Interviewer: The target is phosphoribosylformylglycinamidine synthase subunit PurS, from an unclassified Helicobacter.

Target sequence: MIKVKIEVSTREGILDPEAKAIYTALLHIDDKVASLKKSTVFYIDLDVSCVNEANMKAIALCEELLVNLVIQDYKIEVLS

Starting nanobody, numbered sequentially along the chain: QVQLQESGGGLVQAGGSLRLSCAASGNDGVVLFMGWYRQAPGKERELVASISVVGRTDYADSVKGRFTISRDNAKNTVYLQMNSLKPEDTAVYYCAANTGVTFIYSPRREESYNYWGQGTQVTVSS

In silico complex, binder last:
């Protein structure tokens, strides 16, 4: 069993509408908030025995479902 | 460690074709992404095309429909078929690869690639 961490965030230069809505709401609470960015993190247990297989499966999950590569980026880390 | 060796560059007339190859060799690397970047004199290096280990491809808008990236996993080799070449395609073309050493980033990000070839010159005459 290998655990991976997948962080998904909006690409630099692309508007994240949810983050913008949260930021606008935060300005009503504190007008000194200068910026906001958010990410989604997935922790996934993979039933594999080696890091190479874990990496390949994690990439497939990102590209097939978890990430819209047109507007988002991902970062994968094997946690052991 | 992975070594990248480009080949196939050269001089070609406008409208012509070239096929670039990049062979990855080394001890233990599974090549997760491969890509081609290019740099013309006085310009920043730019992504031309990338291909992931699962076969997803991306292209720069300026080359869509003219260039095709592919890989041969048995040979650990990536290819760039360049058709309908224009003088604006003149550049040094670099092969780049990610083998997942610490983190794996999306293939569109230049920092995703931790190995780089020496470059091969492509010159397109008008």
């Amino acid at each position: 069993m290998i655990k991976v961490k997948i962080e998904v965030s909006t690409r630099e230069g692309i508007l994240d509408p949810e983050a913008k809505a949260i930021y606008t709401a935060l300005l009503h609470i504190d007008d000194k908030v200068a910026s906001l960015k958010k990410s989604t993190v997935f922790y996934i247990d993979l039933d594999v025995s080696c890091v190479n297989e874990a990496n390949m499966k994690a990439i497939a999950l990102c590209e097939e479902l978890l990430v819209n590569l047109v507007i988002q980026d991902y970062k994968i880390e094997v946690l052991s | 460690q992975v070594q990248l060796q480009e080949s196939g560059g050269g001089l070609v007339q406008a409208g012509g074709s070239l096929r670039l190859s990049c062979a990855a060799s080394g001890n233990d690397g599974v090549v997760l992404f491969m890509g081609w970047y290019r740099q013309a004199p006085g310009k920043e290096r730019e992504l031309v095309a990338s291909i992931s280990v699962v076969g997803r491809t991306d292209y720069a808008d300026s080359v869509k429909g003219r260039f095709t990236i592919s890989r041969d996993n048995a040979k650990n080799t990536v290819y760039l078929q360049m058709n309908s070449l224009k003088p604006e395609d003149t550049a040094v073309y670099y092969c780049a690869a990610n083998t997942g050493v610490t983190f794996i980033y999306s293939p569109r990000r230049e920092e995703s690639y931790n190995y780089w070839g020496q470059g091969t010159q492509v010159t397109v005459s008008s």

Designer: All structures and outcomes here are computed by a structural model and remain unverified by measurement.

Interviewer: Claim: the variant with Ser106 to Thr, in the binder's CDR3 loop, is predicted to bind better than the starting design, our first template. Agree or disagree?

Designer: Disagree; it's predicted to be about equal. Ser106 lies against the target's Asp73 and Tyr74, pairing backbone to backbone with Tyr74 and also hydrogen-bonding to that backbone through its side chain. Threonine keeps the hydroxyl and this bonding, which probably matters more than the packing it loses against Tyr74.

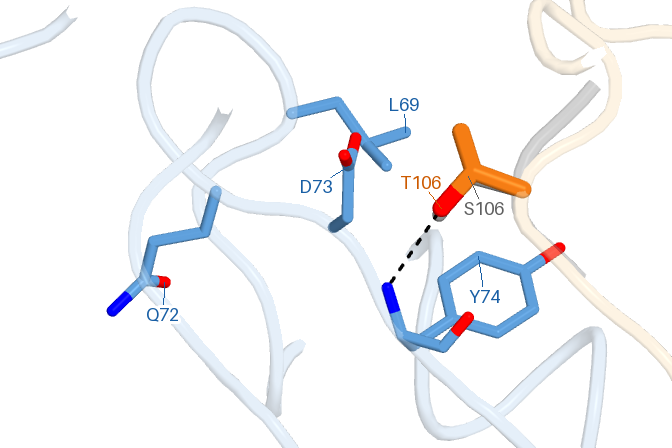
Ser106 to Thr, with the old side chain gray, the new one orange, and target Leu69, Gln72, Asp73 and Tyr74 blue. In every panel, a dashed line is a polar contact in that particular model; the text counts only contacts that most of the models share.

Interviewer: How would Pro107 to Met change the binder's engagement with the target?

Designer: It leaves predicted engagement about unchanged. The proline ring rests against target Tyr74, while the flexible methionine only grazes it, and the binder's Ser106 loses contact with target Asp73. This template seems to tolerate both losses. Proline stays.

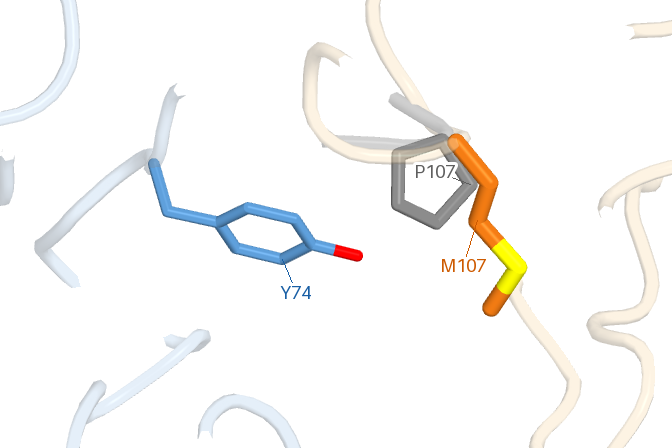
Pro107 to Met, beside target Tyr74.

Interviewer: Is the Thr102 to Lys variant predicted to bind less well than the template?

Designer: No, comparable binding is expected. This CDR3 threonine just brushes target Ile76. Lysine also brushes Glu77, but forms no salt bridge with it, so the added charge apparently gains little.

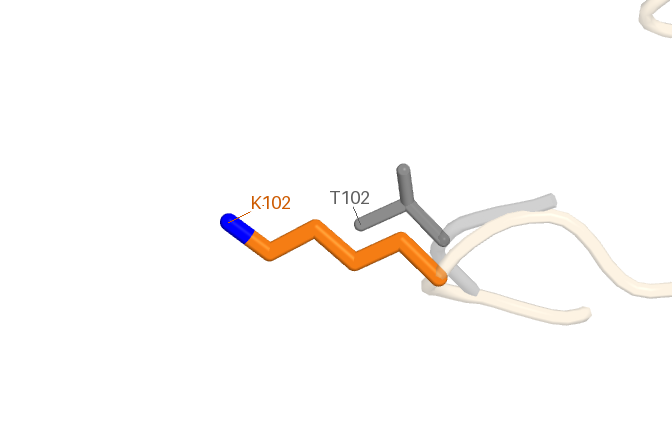
Thr102 to Lys, with no target residue close enough to draw.

Interviewer: Is the Ile104 to Leu variant predicted to bind more tightly or more loosely?

Designer: Neither; it's expected to bind about as well. In CDR3, Ile104 bridges Asn55 and Ile59 on the target's helix and Ile76 on its strand, and pairs with the Ile76 backbone. Leucine is equally large and hydrophobic, but this variant's pose is too uncertain to say whether it does the same job.

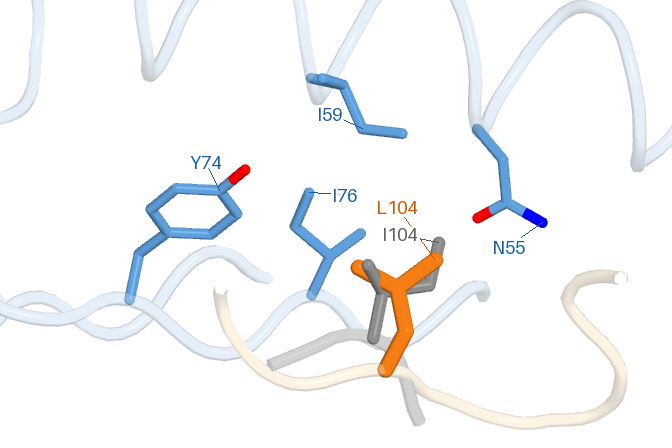
Ile104 to Leu, with target Asn55, Ile59, Tyr74 and Ile76.

Interviewer: Is Ser106 to Pro likely to strengthen predicted binding?

Designer: No, the prediction is that it weakens it. There is no reliable pose, so the reason is an inference. Proline lacks the hydroxyl and backbone NH that serine and threonine both offer, and so probably cannot sustain their hydrogen bonding with target Tyr74.

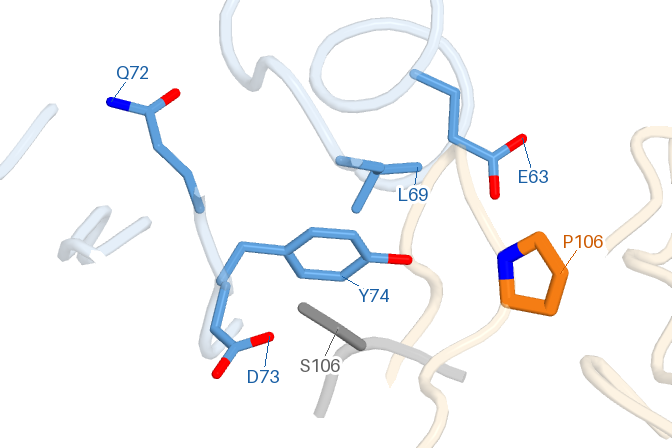
Ser106 to Pro, laid onto the earlier design's pose, with target Glu63, Leu69, Gln72, Asp73 and Tyr74.

Interviewer: Claim: combining Ser52 to Arg, Ile104 to Leu and Arg109 to Gly is predicted to make a better binder. Agree or disagree?

Designer: Disagree; it's predicted to bind worse. In the template, Ser52 of CDR2 hydrogen-bonds to target Glu63, and Arg109 of CDR3 leans on target Asp73. Arginine may be too bulky for the serine's place, and glycine removes a contacting side chain. Leu104 alone is about neutral, which casts suspicion on those two, but the pose is unresolved and neither is isolated.

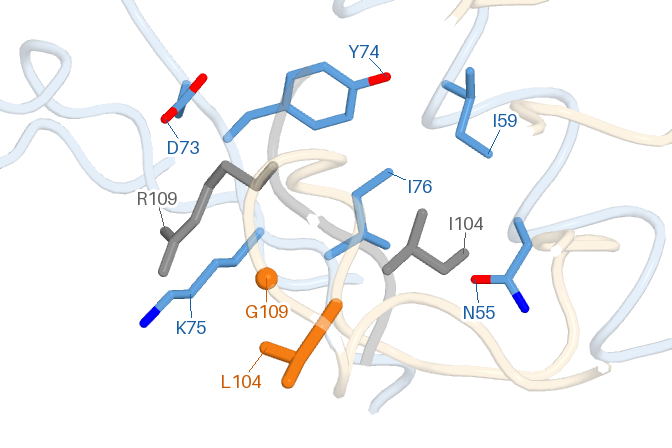
Ile104 to Leu and Arg109 to Gly, with target Asn55, Ile59, Asp73, Tyr74, Lys75 and Ile76.

Interviewer: How would Pro107 to Tyr change engagement?

Designer: Modelled engagement stays much the same. Tyrosine lies against target Glu63 instead of Tyr74. The binder's Val54 and Arg56 gain contacts with Glu63, and its Arg108 with target Leu69. Meanwhile, its Val53 leaves target Met56, and its Ile104 leaves target Ile59 and Ile76. The gains and losses seem to cancel.

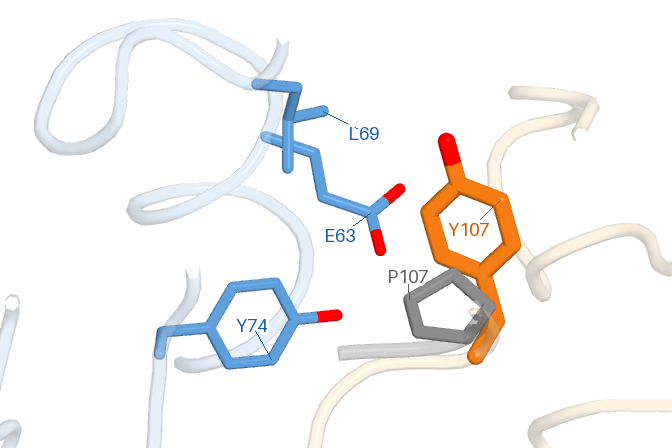
Pro107 to Tyr, with target Glu63, Leu69 and Tyr74.

Interviewer: Is weaker binding predicted for Tyr105 to Ser?

Designer: No, similar binding is expected. This CDR3 ring lies along target Lys75, whereas the small serine hardly reaches Lys75 or Tyr74. The binder's Val30 loses target Asn52, and its Ile104 loses Ile59 and Ile76. Possibly in compensation, its Leu32 meets target Met56 and its Thr102 pairs with the backbone of target Val78.

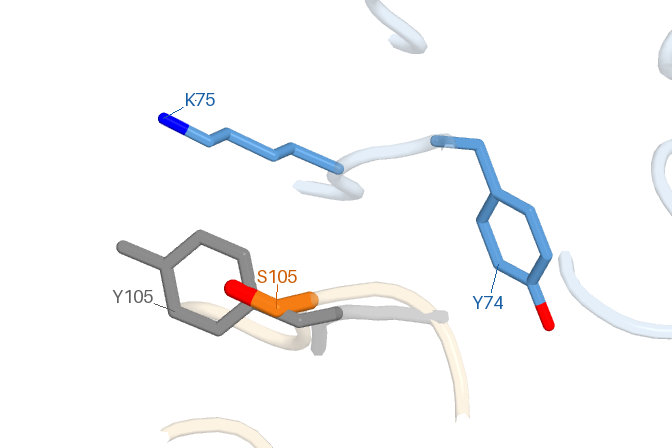
Tyr105 to Ser, with target Tyr74 and Lys75.

Interviewer: And is the Tyr105 to Leu variant expected to bind more tightly or more loosely?

Designer: Neither, by prediction. Leucine takes over the contact with target Lys75, whose long hydrocarbon stem can suit aliphatic and aromatic partners alike. With serine also tolerated, the ring seems dispensable, though the template retains it.

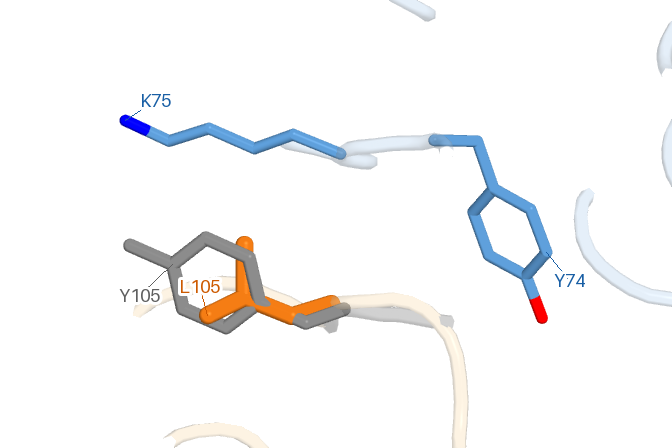
Tyr105 to Leu, with target Tyr74 and Lys75.

Interviewer: Is Gly100 to Ala likely to strengthen modelled binding?

Designer: No, it's computed to be neutral. Either residue at this CDR3 position only skims target Asn55, so a methyl group adds little. The binder's Arg56 gains a hydrogen bond to the backbone of target Glu63, without evident benefit.

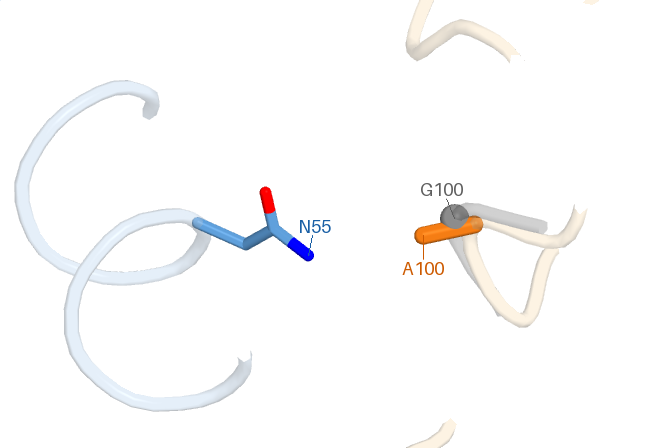
Gly100 to Ala, near target Asn55.

Interviewer: Claim: the Arg109 to Gln variant is predicted to be a better binder than the template. Agree or disagree?

Designer: Agree, it's predicted to bind better, and it becomes the template. Both side chains rest against target Asp73, so the contacts don't explain the gain. Arginine makes no salt bridge there, and the binder's neighboring Arg108 sits close to target Arg11. Glutamine may therefore ease repulsion while keeping a contact that glycine's missing side chain could not.

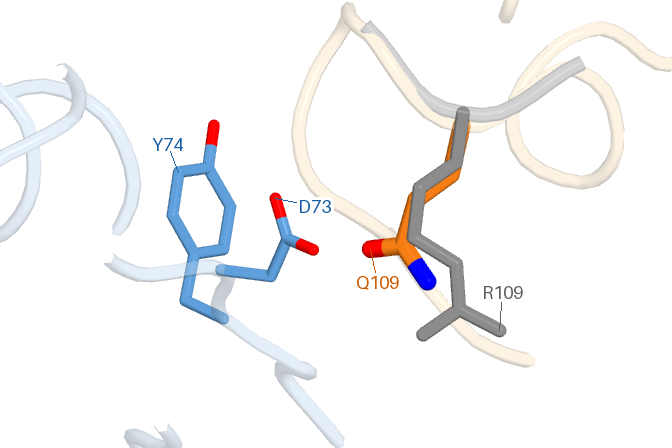
Arg109 to Gln, with target Asp73 and Tyr74.

Interviewer: How would Val101 to Gly change engagement?

Designer: It greatly strengthens predicted engagement, and this variant is the new template. Neither residue has a steady target contact, but the binder's Ser106 recovers its side-chain hydrogen bond to the backbone of target Tyr74, which the Gln109 template lacks. Glycine allows backbone angles that branched valine resists, so it may let CDR3 settle more comfortably against the target's strand.

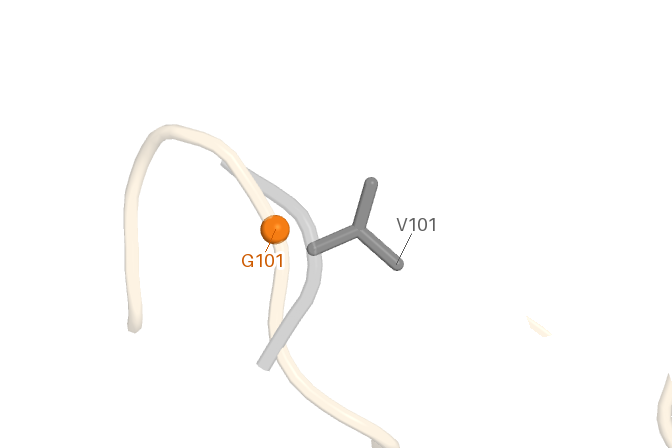
Val101 to Gly, with no target residue close enough to draw.

Interviewer: Is the Pro107 to Leu variant expected to bind less well?

Designer: Yes, weaker binding is predicted. Leucine only grazes target Glu63 and Tyr74. The binder's Arg108 gains contacts with target Leu69 and a salt bridge with Asp73, but its Ser106 loses both its packing against Asp73 and that recovered hydrogen bond. Methionine and tyrosine also loosen the Tyr74 contact, without penalty in the starting design, so the disturbed bonding of Ser106 is the likelier cause.

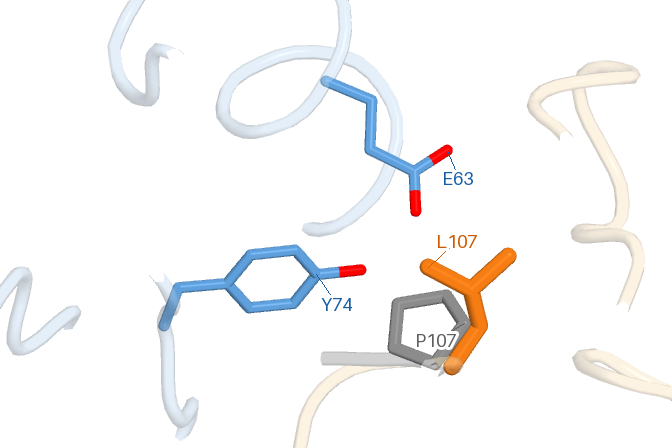
Pro107 to Leu, with target Glu63 and Tyr74.

Interviewer: With Phe33 to Tyr, Arg56 to Asn and Pro107 to Leu together, is predicted binding tighter or looser?

Designer: Looser, in the model. In CDR1, Tyr33 keeps phenylalanine's contact with target Ile59 and adds a hydrogen bond to Tyr74. In CDR2, Asn56 hydrogen-bonds to target Glu63 but gives up arginine's contact with Leu69. The binder's Leu32 replaces its Val30 against target Met56, and its Gly101 and Thr102 gain hydrogen bonds to target Asn55 and Val78, respectively. Yet Leu107 makes only glancing contacts, and Ser106 again loses its side-chain bond. Leucine is unfavorable alone, so it may account for the decline.

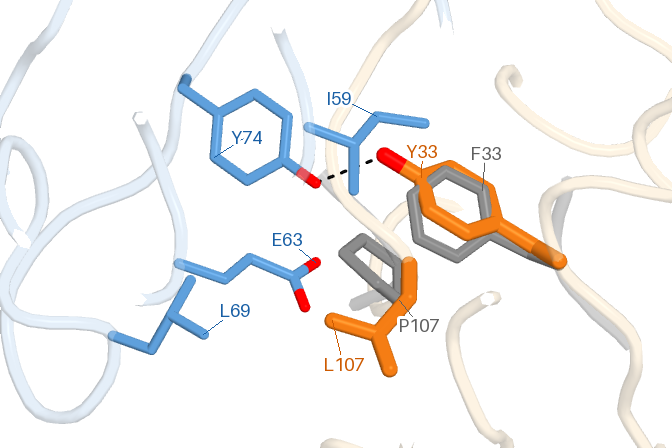
Phe33 to Tyr and Pro107 to Leu, with target Ile59, Glu63, Leu69 and Tyr74.

Interviewer: Is the combination of Leu32 to Tyr, Val53 to Lys and Arg56 to Gly likely to strengthen computed binding?

Designer: Yes, it's predicted to, and all three mutations enter the template. In CDR1, Tyr32 keeps leucine's packing against target Asn55 and Ile59, extends it to Met56, and hydrogen-bonds to Asn52 and Asn55. A ring with a hydroxyl plausibly suits this partly greasy, partly polar helix face. In CDR2, Lys53 rests against target Met56 as valine does, while Gly56 trades arginine's packing against Glu63 and Leu69 for a backbone hydrogen bond to Glu63.

Elsewhere, the binder's Val54 gains target Met56 as its Val30 loses it, and its Gln109 hydrogen-bonds to the backbone of target Tyr74. No single mutation can be credited.

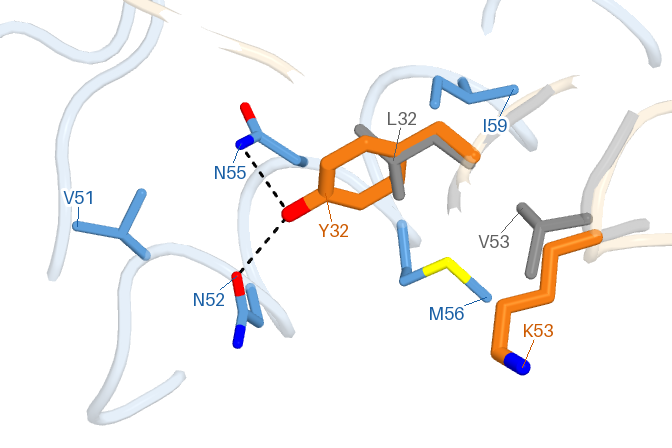
Leu32 to Tyr and Val53 to Lys, with target Val51, Asn52, Asn55, Met56 and Ile59.

Interviewer: Claim: on this template, Ile104 to Leu is predicted to make a better binder. Agree or disagree?

Designer: Disagree; the prediction is about equal, as before. This time the pose is interpretable. Leucine keeps the packing against target Asn55 and Ile59 and the backbone pairing with Ile76. It also packs against Ile76, which isoleucine no longer does. Either hydrophobic shape seems adequate, and isoleucine stays.

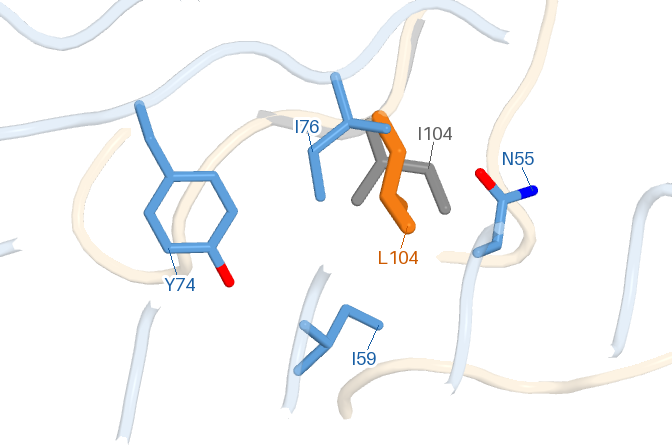
Ile104 to Leu, with target Asn55, Ile59, Tyr74 and Ile76.

Interviewer: How would Val30 to Thr change engagement?

Designer: It leaves computed engagement essentially unchanged. Threonine resembles this CDR1 valine in shape, keeps its contact with target Asn52, and adds a hydrogen bond to it. That bond may merely replace ones both groups would otherwise make with water.

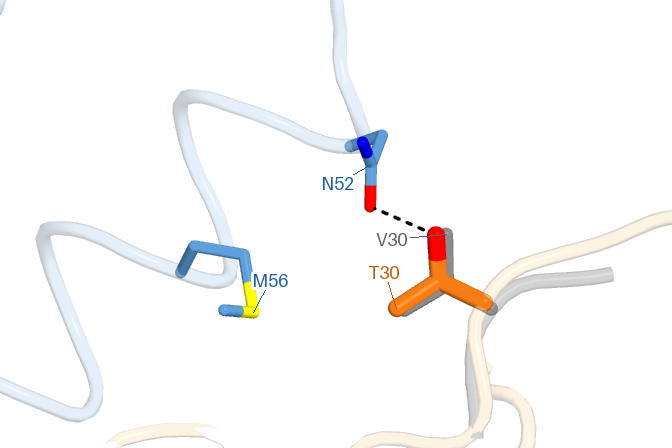
Val30 to Thr, with target Asn52 and Met56.

Interviewer: Is weaker binding expected from Thr102 to Leu?

Designer: No, comparable binding is predicted. Both residues make only passing contact with target Ile76 and Glu77. Since polar, charged and hydrophobic side chains fare alike here, the position is probably peripheral.

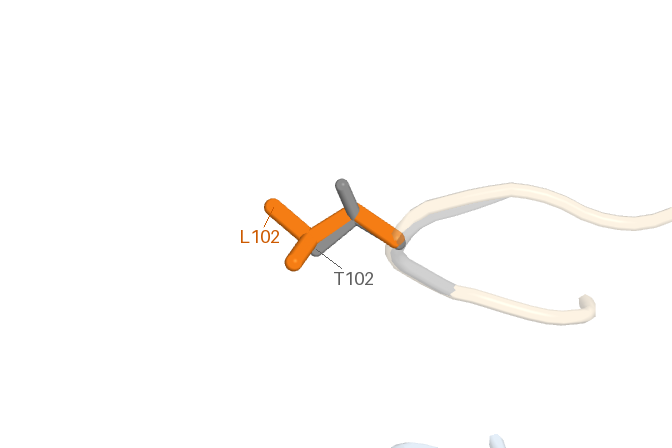
Thr102 to Leu, with no target residue close enough to draw.

Interviewer: Is the Gly29 to Asp variant predicted to bind more tightly or more loosely?

Designer: Neither; it's expected to bind about as well. This CDR1 position has no lasting target contact with either residue, so the new charge appears to find no partner.

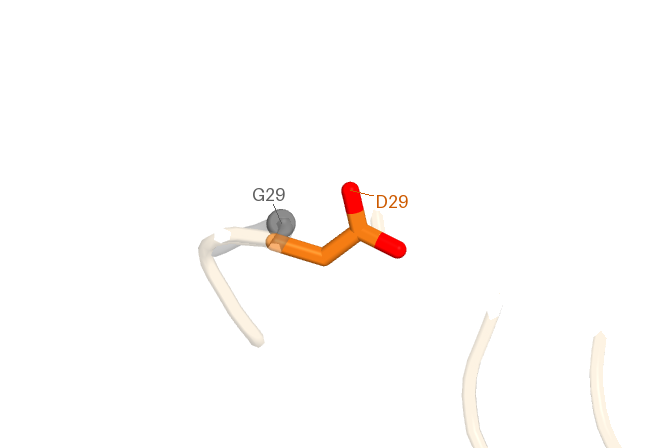
Gly29 to Asp, with no target residue close enough to draw.

Interviewer: Which design comes out best overall?

Designer: The template carrying Leu32 to Tyr, Val53 to Lys, Arg56 to Gly, Val101 to Gly and Arg109 to Gln. It's predicted to bind far better than the starting design, with a confidently modelled interface.

Its sequence: QVQLQESGGGLVQAGGSLRLSCAASGNDGVVYFMGWYRQAPGKERELVASISKVGGTDYADSVKGRFTISRDNAKNTVYLQMNSLKPEDTAVYYCAANTGGTFIYSPRQEESYNYWGQGTQVTVSS

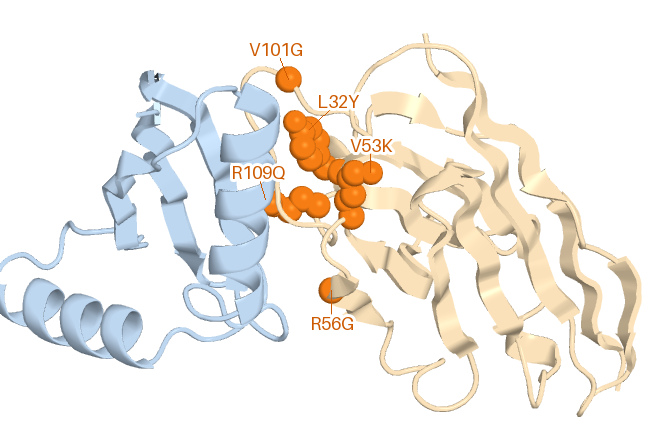
The whole final complex, with the target pale blue, the binder pale orange, and side chains that differ from the start as orange spheres.

Interviewer: What does this target want from a binder?

Designer: The predictions favor a CDR3 that pairs with the target's strand, backbone to backbone, at Tyr74 and Ile76. On the binder, that means a hydrophobic isoleucine or leucine at 104 and a small hydroxyl residue at 106, with Phe103 lying over target Lys75 and Glu77. They also favor glycine at 101, proline at 107 and neutral glutamine at 109.

Against the target's helix, they favor hydrophobic cover for Met56, Ile59 and Ala60, with hydrogen-bond partners for Asn52, Asn55 and Glu63. The binder's Tyr32, Lys53 and Gly56, supported only as a set, supply these alongside its Phe33, Ser52 and Val54.

Binder positions 29, 30, 100, 102 and 105 tolerate the substitutions tried. The predictions argue against proline at 106, leucine at 107 and, less certainly, arginine at 52 together with glycine at 109. Added contacts alone often bring no predicted gain, and preserving the binder's hydrogen bonding to the target's strand appears to matter more.